Side-chain swaps in a nanobody designed against a putative Se/S carrier protein-like domain

The target was a putative Se/S carrier protein-like domain-containing protein from Clostridium.

Target sequence: MNSFNDRNFIVIIASSNRGAFLYKKLIELGVNVEIMATPCRLSKGCTRSIKCSREQFDIIKEQAQKYNITINGIYERIIENKKYKYVKVE

Starting nanobody, numbered sequentially along the chain: EVQLVESGGGLVQAGESLRLSCAASGSTSSILQWGWYRQPPGKQREGVAAINGKGTTYYAESVKGRFAISKANAKNTVYLQMNSLRPEDTAVYYCKVDDPFNSYWGQGTQVTVSS

In silico complex, binder last:
């Protein structure tokens, strides 16, 4: 399991309902992730994202594939000049 | 749709203990994860502890062995037992809960640890 301080990655799910479903499944497996609204800079609509650590990528992708949930990208959230900057990593 | 009220903060000396409480009300049946976060002076808010519906707990490395999170399901209340407090633990402590769609935050409670 990862620490709270390594959760700098945001997994974009295009549908709020499917994002909520994926989040629920991850929590049931004991994968300690956060649910959040997708930053407006990363999505045109009100979607949901899963905030996670890099070591959680594989289990998140596996569960998304299992339930036929499309991941629209994974971004690293970086703090630059006291602002968040998002860099696509997948 | 969920309201959170923290309590139990205060001023203590290093080495002492405090217990924080967070009472949840409203649409609490959908909550999947409960957590404590803190914001030290001049720093970003950081995670402290979390507990999920199965009772699995998670801790920041800096608090392992000193802090314990627990919840009383019948009371919709989550607790943070903080032992062996250090000046570095000084912060505003926030309760956070997640349902599948949203996160909800309390207003925060101040913990100040003097040397």
């Amino acid at each position: 399991m990862n620490s709270f301080n390594d959760r700098n990655f945001i997994v974009i799910i295009a549908s709020s309902n499917r994002g909520a479903f994926l989040y629920k499944k991850l929590i049931e497996l004991g994968v300690n992730v956060e649910i959040m609204a997708t930053p407006c800079r990363l999505s045109k609509g009100c979607t949901r994202s899963i905030k996670c650590s890099r070591e959680q990528f594989d289990i998140i992708k596996e569960q998304a594939q299992k339930y036929n949930i499309t991941i629209n990208g994974i971004y690293e959230r970086i703090i630059e000049n006291k602002k968040y900057k998002y860099v696509k990593v997948e | 749709e969920v309201q959170l009220v923290e309590s139990g903060g205060g001023l203590v000396q290093a080495g002492e203990s405090l217990r924080l409480s967070c009472a949840a009300s409203g649409s609490t049946s959908s909550i999947l994860q409960w957590g404590w976060y803190r914001q030290p002076p001049g720093k970003q808010r950081e995670g402290v502890a979390a507990i999920n519906g199965k009772g699995t707990t998670y801790y920041a490395e800096s608090v392992k062995g000193r802090f314990a999170i627990s919840k009383a399901n019948a009371k919709n209340t989550v607790y943070l037992q903080m032992n062996s407090l250090r000046p570095e633990d000084t912060a505003v402590y926030y309760c956070k809960v997640d349902d599948p769609f949203n996160s909800y935050w309390g207003q925060g409670t101040q913990v100040t640890v003097s040397s």

Nothing was measured in the lab, and every structure and outcome below is a computational prediction.

Step 1 made the swap Y58D in CDR2. The binder's Y58 had rested against target F4 and N32 and hydrogen-bonded to the backbone of G30. Predicted affinity was essentially unchanged, and the starting design remained the running best. D58 formed a salt bridge with target R7, and binder Y37 and N52 picked up contacts. These gains apparently balanced the loss of the ring.

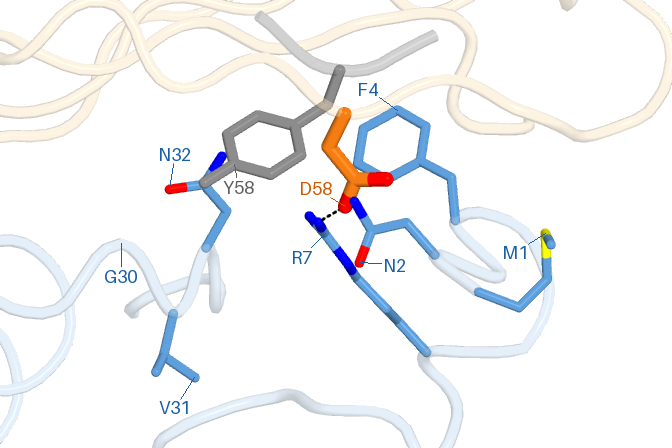
Y58D near target F4, R7, G30 and N32, with the old side chain in gray, the new one in orange and target residues in blue. The close-ups each come from a single predicted structure, whose polar contacts are dashed; the text goes by what most predictions agree on, which may be fewer bonds.

Step 2 tested Q33N+D99A+N102G. In CDR1, Q33 had hydrogen-bonded to the backbone of target V33, while D99 and N102 in CDR3 only grazed the target. The variant ranked lower and was dropped. It could not be placed reliably on the target. The shorter asparagine may have fallen short of V33, although the other swaps could have altered the CDR3 loop.

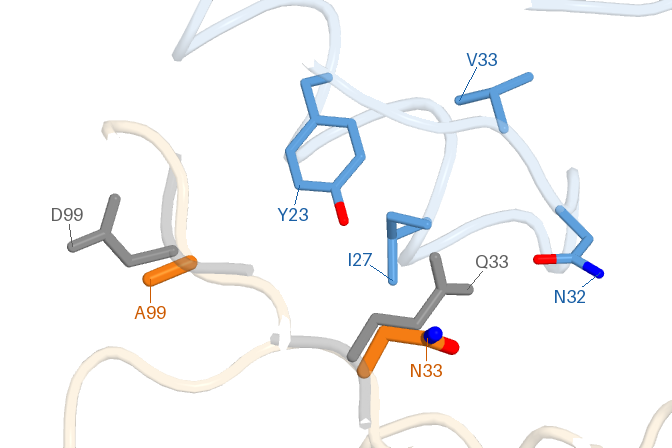
Q33N and D99A with target Y23, I27, N32 and V33.

Step 3 introduced G53F at a CDR2 position that had no consistent contact with the target. Predicted affinity increased, and the variant became the running best. F53 lay against I27 and E28 on a target helix, and binder N52 also settled against I27. The ring probably covered nonpolar surface that glycine had left exposed.

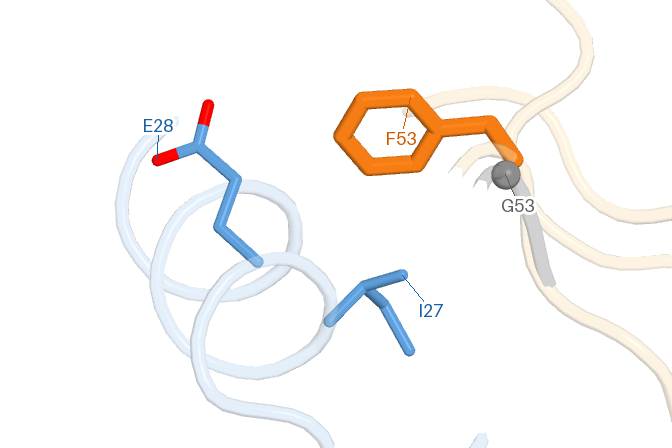
G53F beside target I27 and E28.

Step 4 combined N52D+Y58E+F101I. N52 had contacted target I27 and hydrogen-bonded to its backbone, and Y58 had engaged G30 and N32. In CDR3, F101 had covered target N17 and A20 and made a backbone hydrogen bond to R48. The modelled interface deteriorated, so the swaps were discarded. D52 bonded to target N32 instead, E58 paired with R7, and I101 kept only the backbone bond. Lost contact with the helical residues I27, N17 and A20 was a plausible cause.

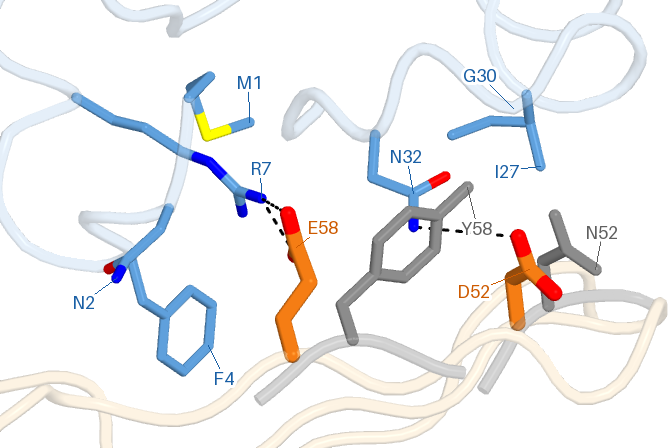
Y58E and N52D with target F4, R7, I27, G30 and N32.

Step 5 applied D98Q+P100M+S103F, all in CDR3. D98 had hydrogen-bonded to target Y23 and touched I35, P100 had sat on A20, and S103 had hydrogen-bonded to the I35 backbone. Predicted affinity fell, and the running best was retained. Q98 bonded to the I35 backbone, M100 reached target K24, and F103 met M36. However, binder Q33, Q44 and K54 lost contacts, suggesting that the bulkier loop disturbed the fit elsewhere.

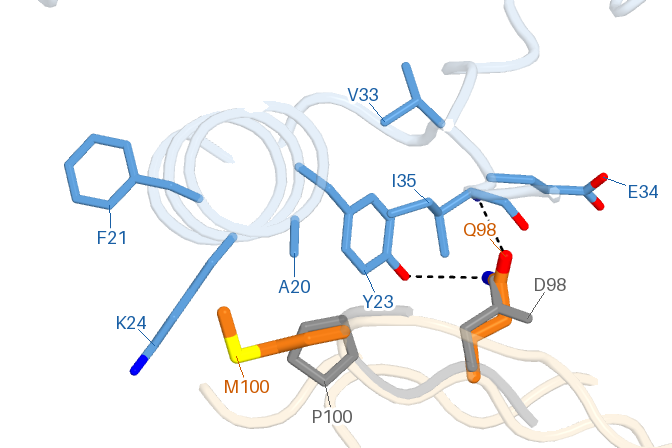
D98Q and P100M with target A20, Y23, K24, E34 and I35.

Step 6 tried Y58D+Y59R+S103R. Y58 had contacted target G30 and N32, Y59 had brushed F4, and S103 had bonded to the I35 backbone. The set was predicted to be damaging and was not kept. D58 again paired with target R7, R59 stayed peripheral, and R103 touched I35 without the hydrogen bond. Since Y58D alone had been neutral earlier, the arginines were the likelier cause, perhaps through that missing bond.

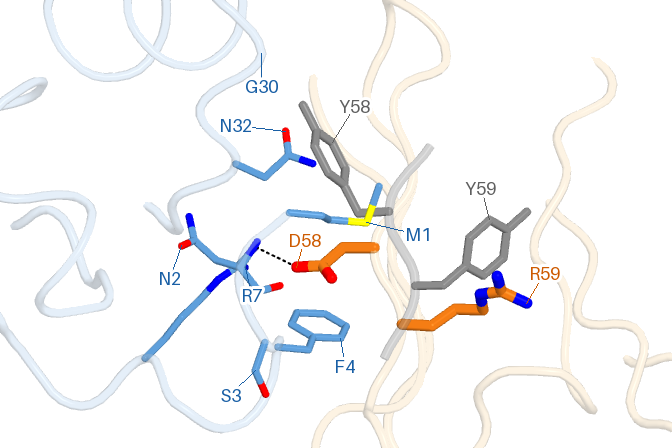
Y58D and Y59R near target F4, R7, G30 and N32.

Step 7 made L32I+A50V+Y58F. In CDR1, L32 had leaned on target Y23 and K24. In CDR2, A50 had touched F4, and Y58 had contacted G30 and N32, with a hydrogen bond to the G30 backbone. The modelled interface improved, and all three swaps were carried forward. I32 extended its contact to target I27, V50 stayed on F4, and F58 spread across N2, F4, G30 and N32. Binder Q33 gained a hydrogen bond to Y23, while K54 lost one to E28. Broader nonpolar packing probably outweighed the lost bonds, though no swap could be credited individually.

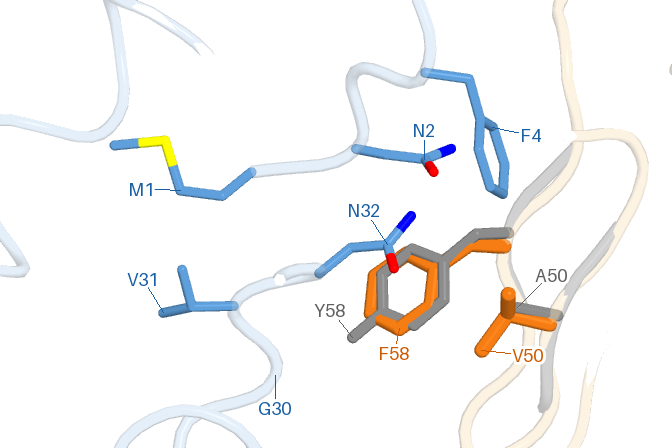
Y58F and A50V with target N2, F4, G30 and N32.

Step 8 examined I32F+Q33I+D98T. I32 had contacted target Y23, K24 and I27, Q33 had hydrogen-bonded to Y23 and the V33 backbone, and D98 had also bonded to Y23. Predicted affinity fell sharply, and the variant was set aside. The binder shifted, placing F32 and I33 against target Y23 and I35 and leaving T98 only near R48. Binder N52 let go of I27. The larger ring and the loss of polar anchors may together have displaced the nanobody.

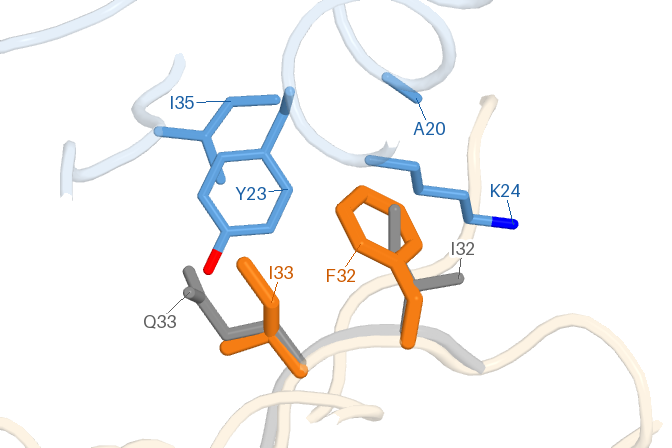
I32F and Q33I with target A20, Y23, K24 and I35, the old binder laid onto the new pose.

Step 9 tested V50A+F58Y+P100W. V50 and F58 had shared target F4, with F58 also covering N2, G30 and N32, and P100 had rested on A20. The variant ranked far lower and was discarded. No dependable binding pose emerged. The first two swaps restored starting residues that had supported a pose before, so suspicion fell on the tryptophan, which may have been too large for the space beside A20.

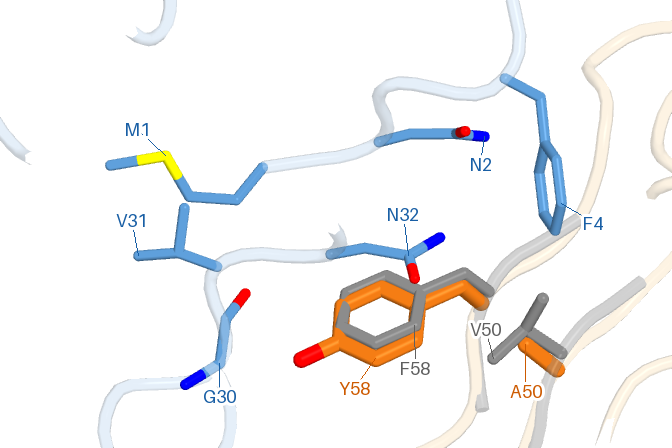
F58Y and V50A with target N2, F4, G30 and N32.

Step 10 made the single swap D99G, at a residue that only skimmed target Y23 and I35. Predicted affinity decreased, and the aspartate was retained. G99 was equally peripheral, but binder Q33 lost its bond to Y23 and P100 left A20, although F53 gained contact with K24. Glycine may have loosened CDR3 enough to misplace residues that did touch the target.

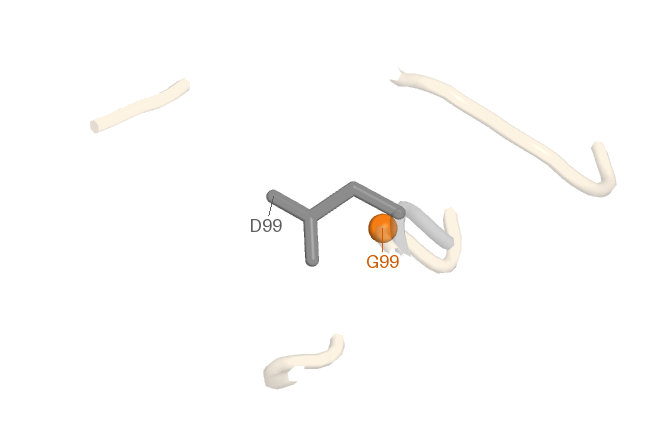
D99G, with no target residue close enough to be drawn.

Step 11 combined Q33W+K96N+D98I. Q33 had bonded to target Y23 and V33, K96 in CDR3 had formed a salt bridge with E34, and D98 had bonded to Y23. The combination was predicted to be severely damaging and was rejected. The model found no convincing placement for it. Removing several neighboring polar interactions at once was a likely reason, but their shares could not be separated.

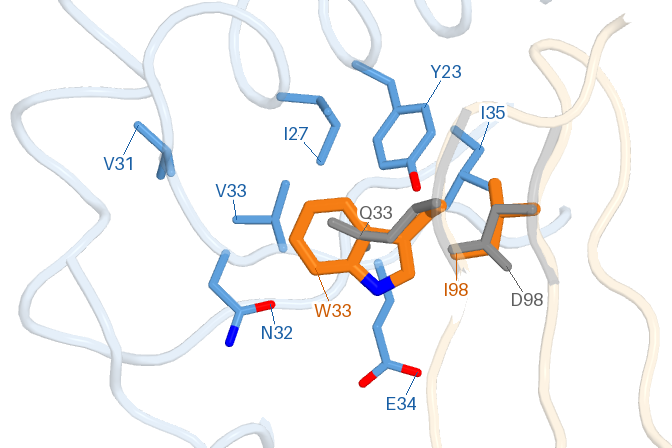
Q33W and D98I near target Y23, V33, E34 and I35, the variant laid onto the earlier design's pose.

Step 12 applied Y59V+K96R+D98V. Y59 had lain at the fringe near target N2 and F4, K96 had paired with E34, and D98 had contacted Y23 and I35. Predicted affinity dropped steeply, leaving the running best in place. The pose was too uncertain to assign contacts. Arginine preserved the positive charge, so either its different shape or one of the valines may have been responsible.

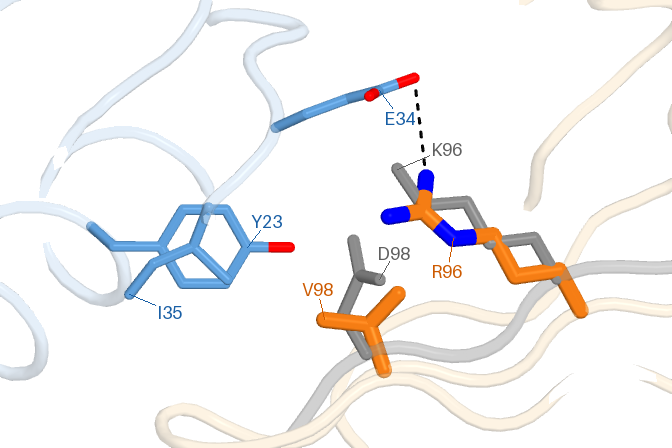
D98V and K96R with target Y23, E34 and I35.

Step 13 tried F58M+D98P+D99L. F58 had covered target N2, F4, G30 and N32, D98 had bonded to Y23, and D99 had made only glancing contact. The modelled interface deteriorated greatly, and none of the swaps was kept. M58 retained only target N32, while P98 and L99 hardly reached the target. Binder N52 and S103 lost their bonds to the target backbone. Proline may have reshaped CDR3 while methionine left F4 less covered.

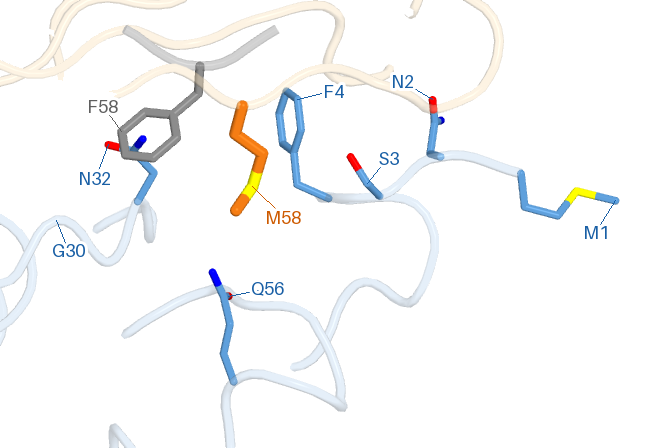
F58M near target N2, F4, G30 and N32.

Step 14 introduced N52I+F58S+D98V. N52 had bonded to the backbone of target I27, F58 had occupied the patch around F4, and D98 had engaged Y23 and I35. This variant ranked far lower and was abandoned. It yielded no trustworthy pose. Isoleucine and valine lack side-chain hydrogen-bonding groups and serine covers little surface, so several parts of the interface may have weakened together.

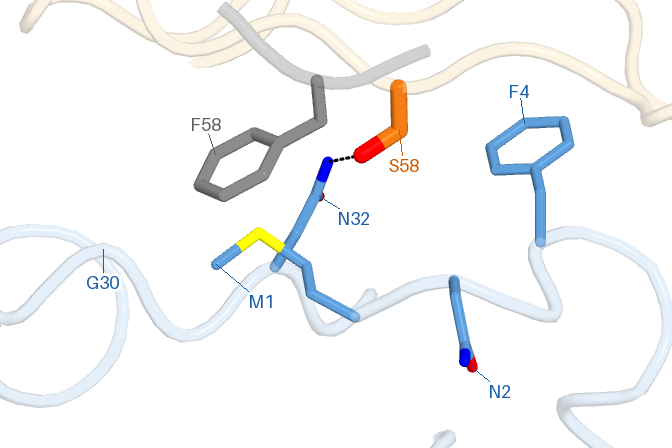
F58S near target N2, F4, G30 and N32.

Step 15 tested N52Y alone. The asparagine had nestled against target I27 and hydrogen-bonded to its backbone. Predicted affinity decreased drastically, so N52 stayed. The binder could no longer be positioned with confidence. Tyrosine probably could neither fit the space nor reproduce the short bond. The aspartate and isoleucine tried here had also appeared in lower-ranking variants, consistent with a specific need for the small amide.

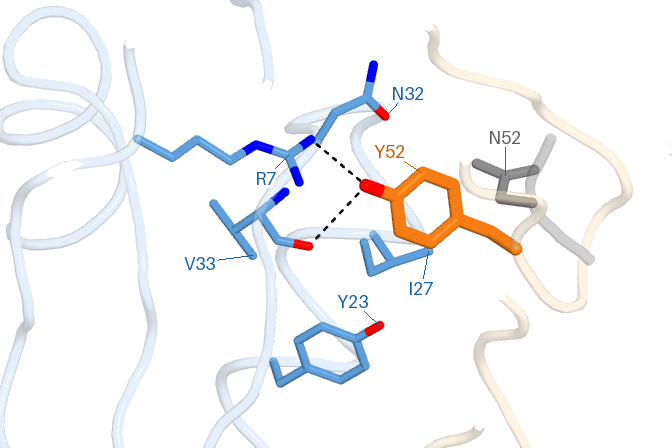
N52Y with target Y23, I27, N32 and V33.

Step 16 made F58E+Y59L+D98S. F58 had spanned target N2, F4, G30 and N32, Y59 had been marginal, and D98 had bonded to Y23 and touched I35. The set was predicted to be advantageous and became the running best. E58 kept contact with target F4 and added a salt bridge with R7, while binder V50 gained N32. L59 remained marginal, and S98 sat against Y23 without the hydrogen bond. Glutamate plausibly supplied both packing and charge pairing, but it had also appeared in the lower-ranking variant of step 4, and the gain could not be assigned to it alone.

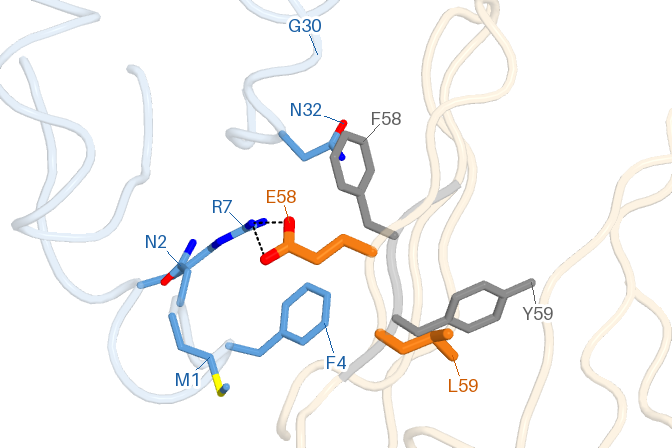
F58E and Y59L with target F4, R7, G30 and N32.

Step 17 examined Q33M+V50T+P100L. Q33 had bonded to target Y23 and the V33 backbone, V50 had touched F4 and N32, and P100 had sat on A20. Predicted affinity fell heavily, and the swaps were dropped. M33 lay against target I27 and N32 without hydrogen bonds, T50 kept only F4, and L100 moved to K24. Binder I32 lost K24 and I27, and S98 lost Y23. The nanobody seemed to have lost its close fit along that helix.

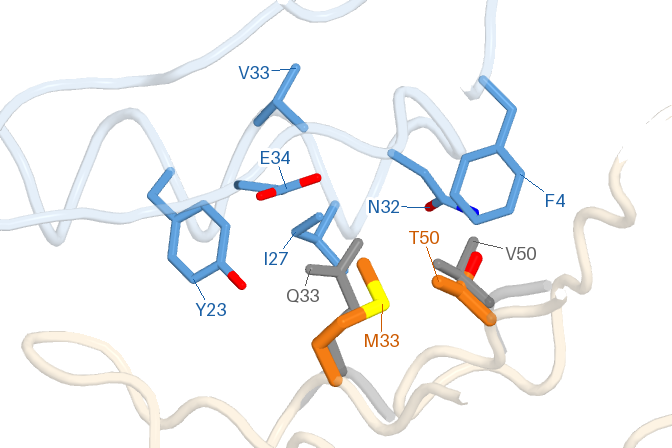
Q33M and V50T with target F4, Y23, I27, N32 and V33.

Step 18 combined I32T+F53L+T56S. I32 had contacted target Y23, K24 and I27, F53 had covered I27 and E28, and T56 in CDR2 had touched G30. The variant ranked much lower and was not adopted. T32 hydrogen-bonded to Y23 in place of the earlier packing, L53 reached only I27, and S56 largely withdrew. Binder N52 also lost its bond to the I27 backbone. Each swap reduced nonpolar surface, which the new polar contacts apparently could not replace.

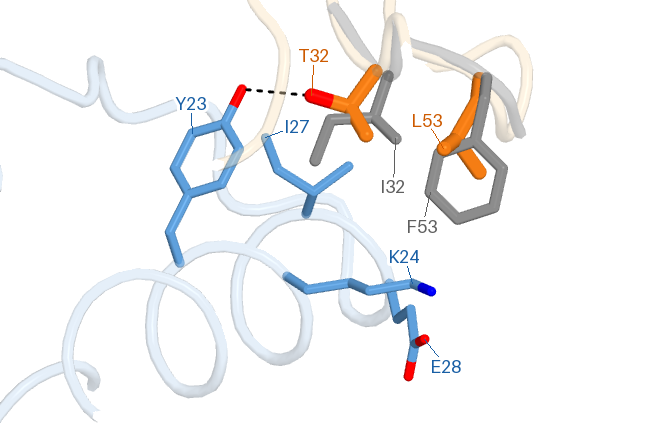
I32T and F53L with target Y23, K24, I27 and E28.

Step 19 made P100A, replacing the proline that had rested on target A20. Predicted affinity decreased, and the proline was kept. A100 still touched A20, so the contacts did not explain the result. Proline may have helped by stiffening CDR3.

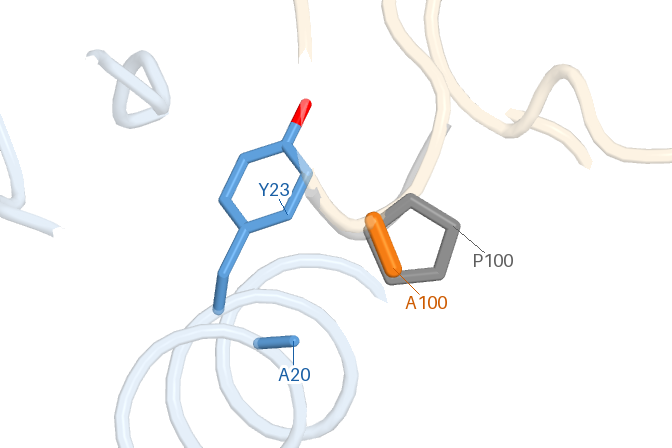
P100A beside target A20 and Y23.

The best design overall came from step 16 and carried L32I+A50V+G53F+Y58E+Y59L+D98S relative to the start. It ranked far higher than the starting nanobody, although its modelled interface was only moderately confident.

Final sequence: EVQLVESGGGLVQAGESLRLSCAASGSTSSIIQWGWYRQPPGKQREGVAVINFKGTTELAESVKGRFAISKANAKNTVYLQMNSLRPEDTAVYYCKVSDPFNSYWGQGTQVTVSS

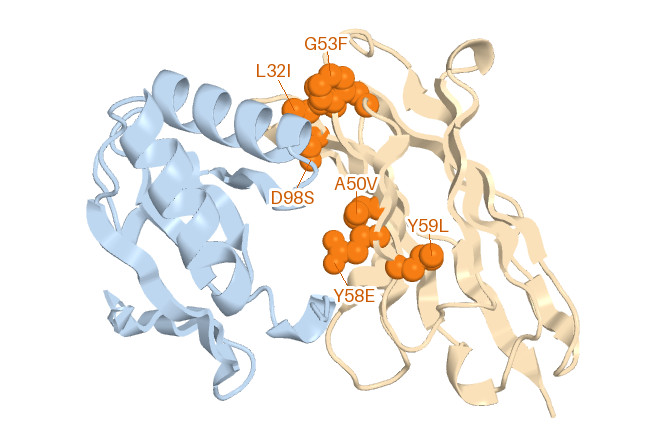
The final complex, with the target in pale blue, the binder in pale orange and side chains that differ from the start as orange spheres.

The predictions favored nonpolar coverage of the target helix running from A20 to E28. Binder I32 lay across Y23, K24 and I27, F53 covered I27 and E28, and P100 and F101 sat on A20. The aromatic ring at position 53 was the only gain traced to a single swap. Around target F4 and R7, the preferred combination was valine at binder position 50 and glutamate at 58, although phenylalanine at 58 also served in an improved design.

The predictions also favored keeping the binder's polar anchors: N52 on the backbone of target I27, Q33 on Y23 and the V33 backbone, K96 opposite E34, and S103 on the I35 backbone. Of these, only N52 was tested alone. Position 98 accepted aspartate or serine, whereas every variant with a β-branched residue or proline there ranked far lower, always alongside other swaps. The clearest things to avoid were a bulky ring at 52, glycine at 99 and loss of the proline at 100, the last two suggesting that the shape of CDR3 mattered as well as its direct contacts.